Substitutions in a minibinder against a Schleiferilactobacillus perolens DUF5082 protein

The chemical problem at this site was to cover a long, mostly helical surface where aliphatic and aromatic side chains lie among polar and charged ones. Burying the former is usually favorable, while burying the latter costs hydration that a binder has to repay. The target was a DUF5082 domain-containing protein from Schleiferilactobacillus perolens, and the binder had 63 residues in two helices joined by a loop. All structures and binding effects here were computed, and none was measured.

Target sequence: MGLLEGVEAAAKDLAKRMQDVSDENAAIDRRNAIRAEKIARLEAALSQINELFGEWNAVKISSLDHASPNVWAGDHYQQDYLQALHNTEDHQQTTTQDISAVQYDIQDAIVTLQSQNETHVLLPF

Starting binder: MEAERKLAKSMRKMIKLLRKLEEIGEESDDGGEIDFSKAFRIYMKLEEEYEKVKEVLEEEEEA

Backbone model:
């Protein structure tokens, strides 16, 4: 292979490498766009849950704890009422913890997706 | 995204029920009597919604 043929082959190889880089960067852009959409949906969900959680934490039912169960009918009904109240208070506490964990998981998922954003490939010349 | 939507829906229902309980308790603070039957029914509805939340969270954990 002569010198001119060697230069032509090298130029053709460079053109192919440039096309491969362009194709890879287009694929990167598509993947980044999909991630950006996922992030936007998670941020919207997190914003909604955060707003509801504020409302959740503002409601107080502690006045029902002060009600005197001994002034209403029957020991059996009193025990069932107190059991239901205590179950509700326990579930309220557990649900508060569970919602907080969901908020953390959404935030962590957003950070993870952001860390997966890809940068374009550059030619080495 | 389905799990977060189901959670928000259940949260709205539970908040509404909790606000009704808050009103019942406030009536007691004003010297009124607590409607224990109404409060008991609300506790049962909250238990039902809590079970839905627990199911949603278990599905998210397994996915």
């Amino acid at each position: 292979m002569g010198l001119l043929e060697g230069v032509e082959a090298a130029a053709k190889d460079l053109a192919k490498r440039m096309q491969d880089v362009s194709d890879e960067n287009a694929a990167i852009d598509r993947r980044n766009a999909i991630r950006a959409e996922k992030i936007a949906r998670l941020e919207a969900a997190l914003s909604q849950i955060n707003e509801l959680f504020g409302e959740w934490n503002a409601v107080k039912i502690s006045s029902l704890d002060h009600a005197s169960p001994n002034v209403w009918a029957g020991d059996h009904y009193q025990q069932d009422y107190l059991q239901a109240l205590h179950n509700t208070e326990d579930h309220q506490q557990t649900t508060t913890q569970d919602i907080s964990a969901v908020q953390y998981d959404i935030q962590d998922a957003i950070v993870t997706l952001q860390s997966q954003n890809e940068t374009h490939v550059l030619l080495p010349f | 995204m389905e799990a977060e939507r189901k959670l928000a829906k259940s949260m709205r229902k539970m908040i509404k029920l909790l606000r009704k309980l808050e009103e019942i308790g406030e009536e007691s603070d004003d010297g009124g009597e607590i409607d224990f039957s109404k409060a008991f029914r609300i506790y049962m509805k909250l238990e039902e919604e809590y079970e839905k939340v627990k199911e949603v969270l278990e599905e998210e954990e397994e996915a």

Each variant was built on the working design, meaning the best binder up to that point, and compared with it. Substitutions always refer to the binder.

1. L21Q with E47Q conferred diminished predicted binding. In the first helix, L21 had touched target I61 and L64, while Q21 kept only L64. In the second, Q47 preserved the hydrogen bond to target H91. Binder Y43 also lost its hydrogen bond to target Y81, and neither substitution could be singled out as the cause.

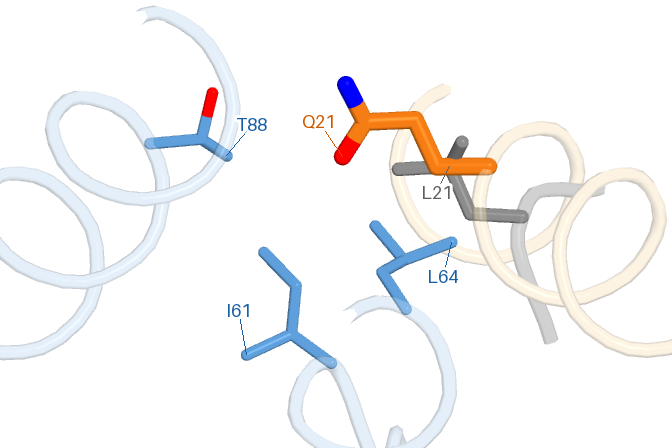
L21Q near target I61, L64 and T88, with the old side chain gray, the new one orange and target residues blue. In every panel, a dashed line is a polar contact in that particular model; a bond that most other predictions lack is treated as absent in the text.

2. With E22K and F36L applied, binding was expected to weaken. E22 had rested against target V59, whereas K22 only grazed K60 and L64. At the start of the second helix, L36 kept target Y81 and gained Y77 but gave up A67 and W72. Binder L21 also lost its contacts, so the cost may have been spread over several positions.

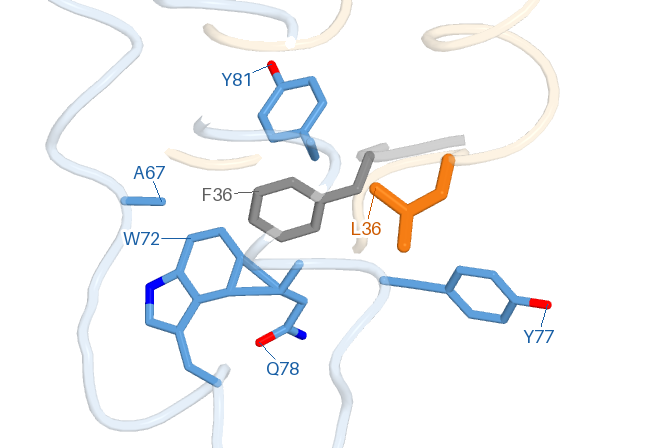
F36L among target A67, W72, Y77 and Y81.

3. A39M with L57P came out far behind the working design in the prediction. A39 had brushed target Y81 and L57 had lain against target D98, but the variant could not be placed reliably. Proline lacks a backbone NH and may have disrupted the second helix, although crowding by methionine was also possible.

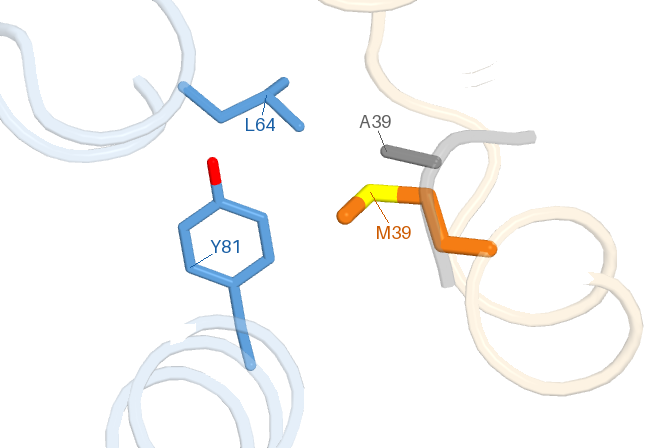
A39M beside target L64 and Y81.

4. The E4L variant was predicted to bind about as well as the working design. Near the binder's N-terminus, leucine kept glutamate's contacts with target A45 and I106 and lost I49. Removing the charge apparently offered little there.

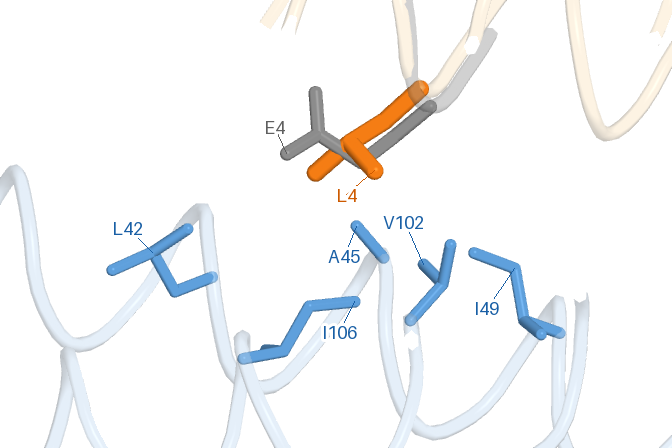
E4L near target A45, I49 and I106.

5. M1I with A8S looked like a large downgrade in the model. M1 had touched target R41 and L42, and A8 had touched Q48. Serine favors helices less than alanine does, but with no trustworthy bound structure, the contacts could not explain the loss.

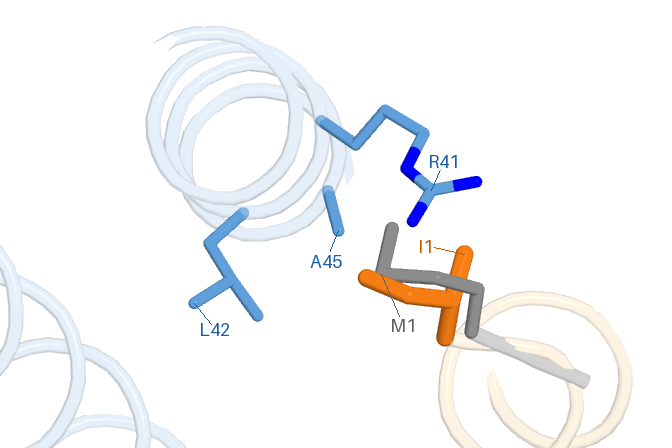
M1I next to target R41, L42 and A45.

6. For A8E, the predicted outcome was essentially unchanged affinity. Glutamate retained target Q48 and reached L52, so this first-helix position had room for a longer side chain. The cost of bringing a charge near leucine may have offset the added contact.

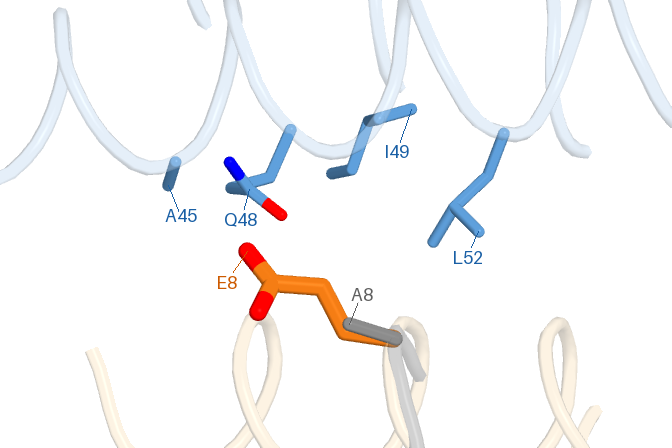
A8E near target Q48, I49 and L52.

7. A8I with L18Y conferred improved predicted binding. Where alanine had touched only target Q48, isoleucine also reached I49 and L52, a natural match for a nonpolar side chain. Y18 kept leucine's contacts with target W56, V59 and I61 and extended to T88 and Q92, polar neighbors suited to its hydroxyl. Either substitution or both could have supplied the gain, and both entered the working design.

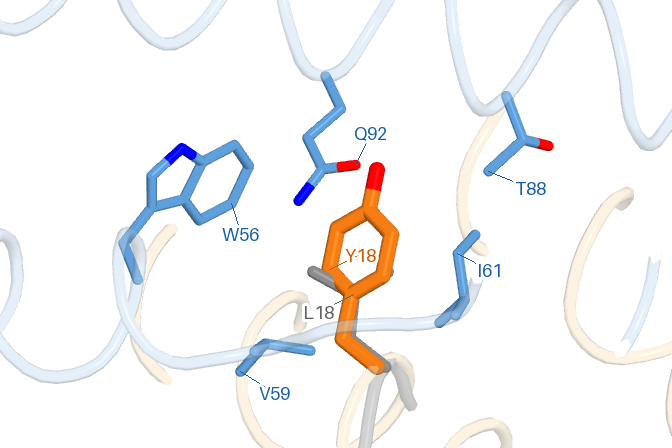
L18Y among target W56, V59, I61, T88 and Q92.

8. With F36M applied, binding was expected to stay about the same. Methionine held target W72 and Y81 and exchanged A67 for Y77. A flexible nonpolar chain seemed an adequate substitute for the ring in this aromatic cluster.

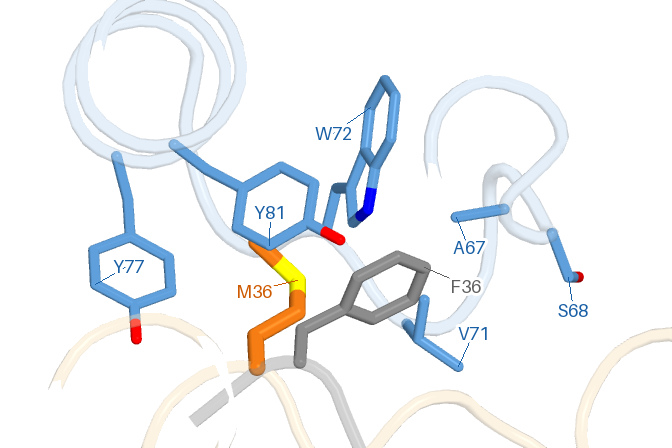
F36M beside target A67, W72, Y77 and Y81.

9. L21R came out roughly level with the working design in the model. Like glutamine earlier, arginine kept target L64 and lost I61, while binder F36 picked up target S68 and P69. Losing the I61 contact therefore did not necessarily carry a net penalty.

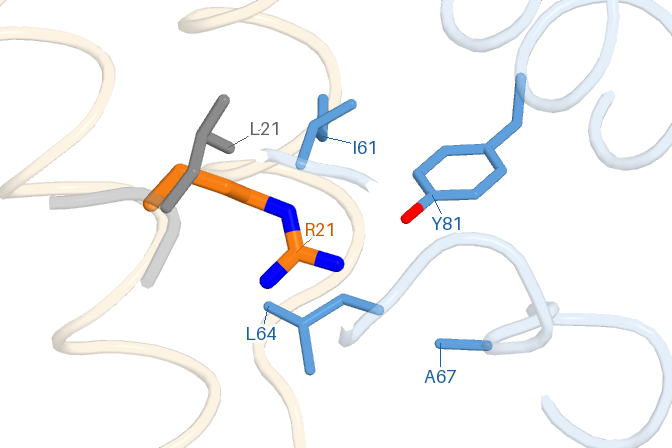
L21R near target I61 and L64.

10. The variant with D29N and Y43F was a stronger predicted binder. At the end of the first helix, residue 29 only skimmed target S63 before and after. F43 gave up the hydrogen bond to target Y81, kept its contacts with Y81, A84, L85 and T88, and added L64. A plain ring plausibly suited this largely nonpolar patch, though D29N may also have contributed. Both were carried forward.

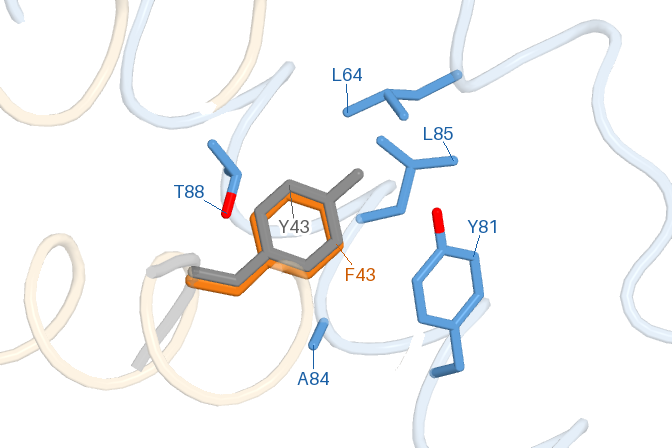
Y43F among target L64, Y81, A84, L85 and T88.

11. G25Y with F43Y looked like a downgrade in the model. G25 had lain just within reach of target S63 and L64, whereas Y25 touched H66 and hydrogen-bonded to Y81. The restored Y43 lost target L64, as did binder I34 in the loop. This fitted a preference for phenylalanine at 43, but added bulk at 25 could equally have been responsible.

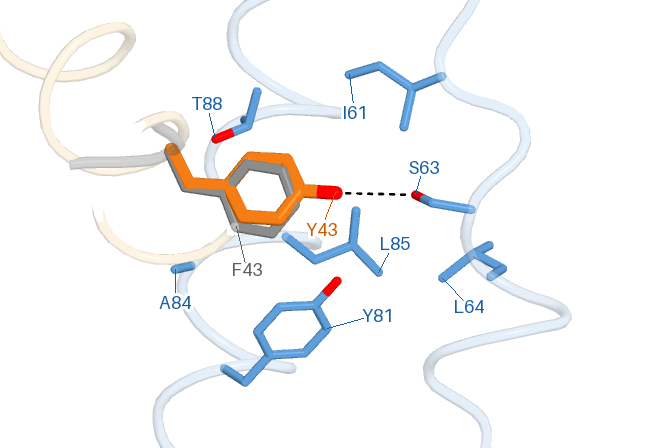
F43Y near target L64, Y81, A84, L85 and T88.

12. For R19Y, the prediction was little change in affinity. Arginine's salt bridge with target E55 became a hydrogen bond, and the ring met V59. Binder E22 and F43 lost some contacts, so the gains and losses may have balanced.

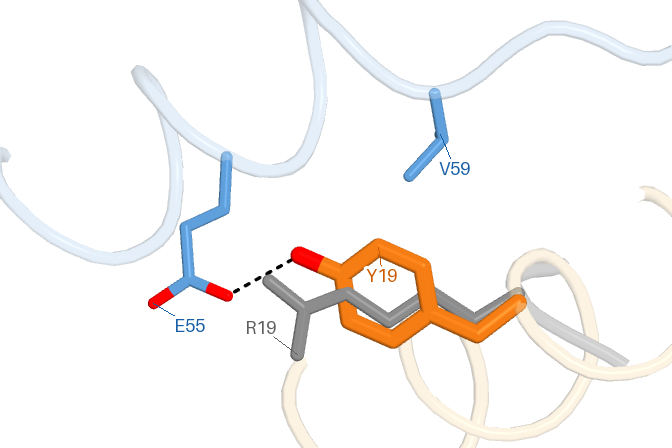
R19Y beside target E55 and V59.

13. G25A conferred diminished predicted binding. The new methyl group made fuller contact with target L64, while binder E22 lost target K60. These small shifts did not clearly explain the result. Since the tyrosine variant also fell behind, this part of the first helix may need the space or backbone freedom of glycine.

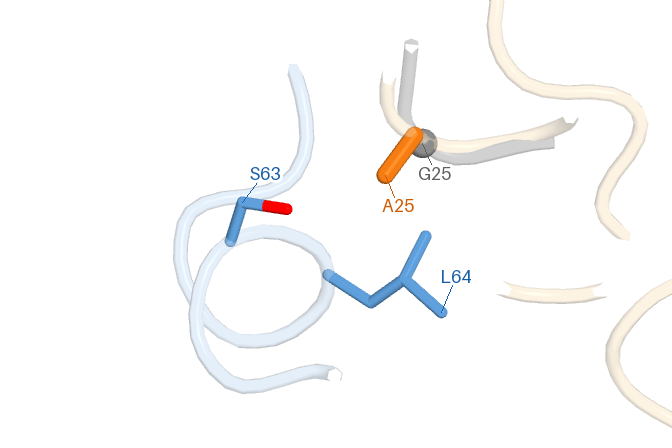
G25A next to target S63 and L64.

14. With E47T applied, binding was expected to hold roughly steady. Threonine replaced the hydrogen bond to target H91 with simple contact, and binder Y50 lost target T95. The hydrogen bond was apparently worth little, as is common where water competes for the same groups.

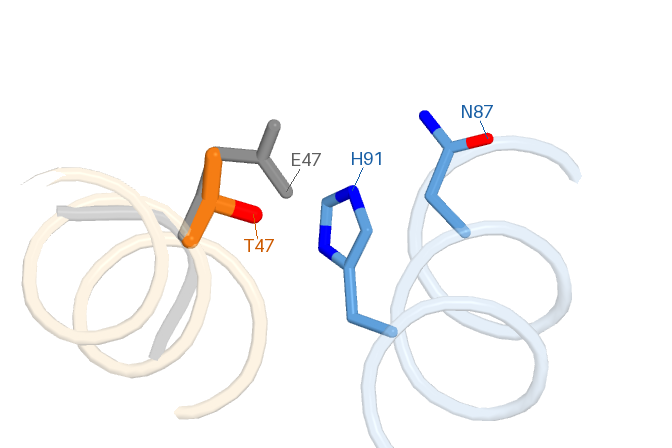
E47T near target N87 and H91.

15. I15V with S37L was computed to fall behind the working design. Valine, one carbon shorter, kept target E55 and W56 but lost L52, which binder I8 also lost. At 37, a hydrogen bond to target W72 gave way to a backbone hydrogen bond with Y77. Poorer coverage of L52 was a plausible cause, though it was not isolated.

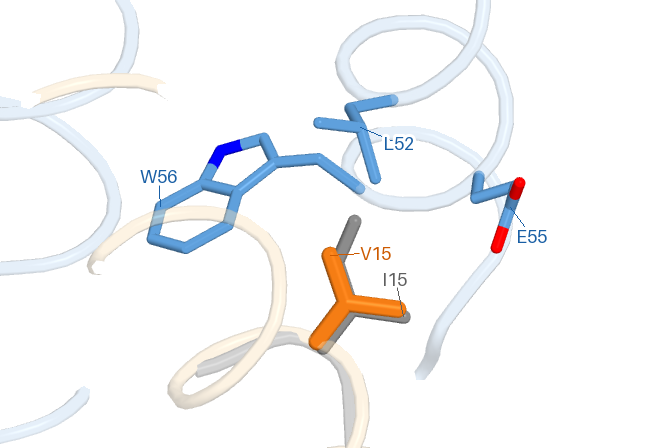
I15V beside target L52, E55 and W56.

16. The variant with F40Y and F43R was a far weaker predicted binder. F40 had touched target W72, D80, Y81 and A84, but Y40 made no lasting contact. R43 kept target A84 and T88 while losing L64, Y81 and L85. Putting a hydroxyl and a charge on these neighboring helical turns probably spoiled their nonpolar fit.

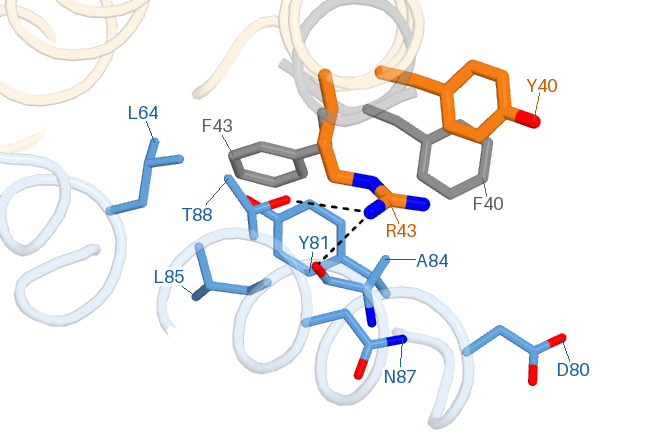
F43R and F40Y near target L64, D80, Y81, A84, L85 and T88.

17. Y50F looked like an upgrade in the model. Tyrosine had touched target H91 and T95, and phenylalanine kept both while adding W56 and T88. Binder M14 also gained target T95. Removing the hydroxyl may have let the ring settle closer to the tryptophan without burying a polar group. Y50F joined the working design.

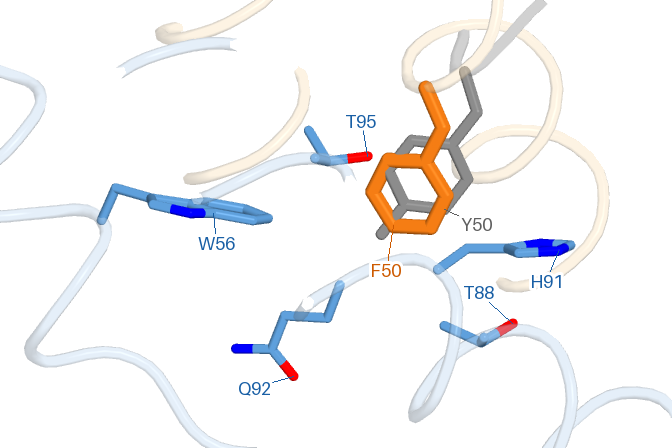
Y50F among target W56, T88, H91 and T95.

18. For M14H with K38E, the predicted outcome was a large loss of affinity. H14 kept methionine's contact with target W56 but lost T95, and binder Y18 lost its hydrogen bond to target Q92. Residue 38 had no stable target contact in either form. A rigid, polar imidazole in the middle of the interface was the likelier cause, although the charge reversal could have affected the binder's own helix.

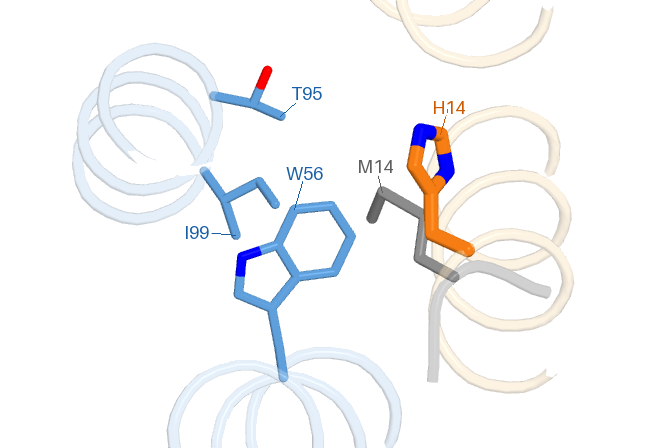
M14H near target W56, T95 and I99.

The best design overall was variant 17, carrying A8I, L18Y, D29N, Y43F and Y50F. Its interface was modelled confidently, and its predicted binding was far better than that of the starting design.

Final binder: MEAERKLIKSMRKMIKLYRKLEEIGEESNDGGEIDFSKAFRIFMKLEEEFEKVKEVLEEEEEA

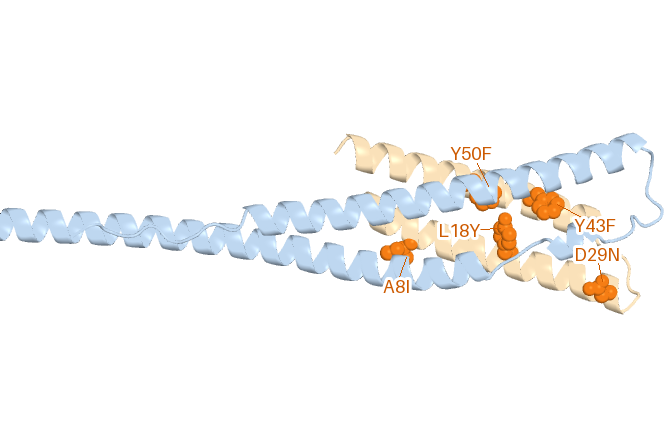
The final complex, with the target pale blue, the binder pale orange and side chains that differ from the start as orange spheres.

The predictions favored continuous nonpolar coverage from both binder helices. On the first, I8, M11, M14 and I15 covered the target strip of I49, L52, F53 and W56, while Y18 lay against W56, V59 and I61 and hydrogen-bonded to Q92. On the second, they favored phenylalanine at 50, facing target W56 and H91, and at 40 and 43, around target A84. Only the preference at 50 rested on a single substitution. Position 36 accepted phenylalanine or methionine, and positions 4, 19, 21 and 47 each tolerated a change in chemistry.

The predictions argued for keeping glycine at 25. Less certainly, because the substitutions came in pairs, they argued against polar or charged groups at 14, 40 and 43, a shorter side chain at 15, proline in the second helix, and combining M1I with A8S.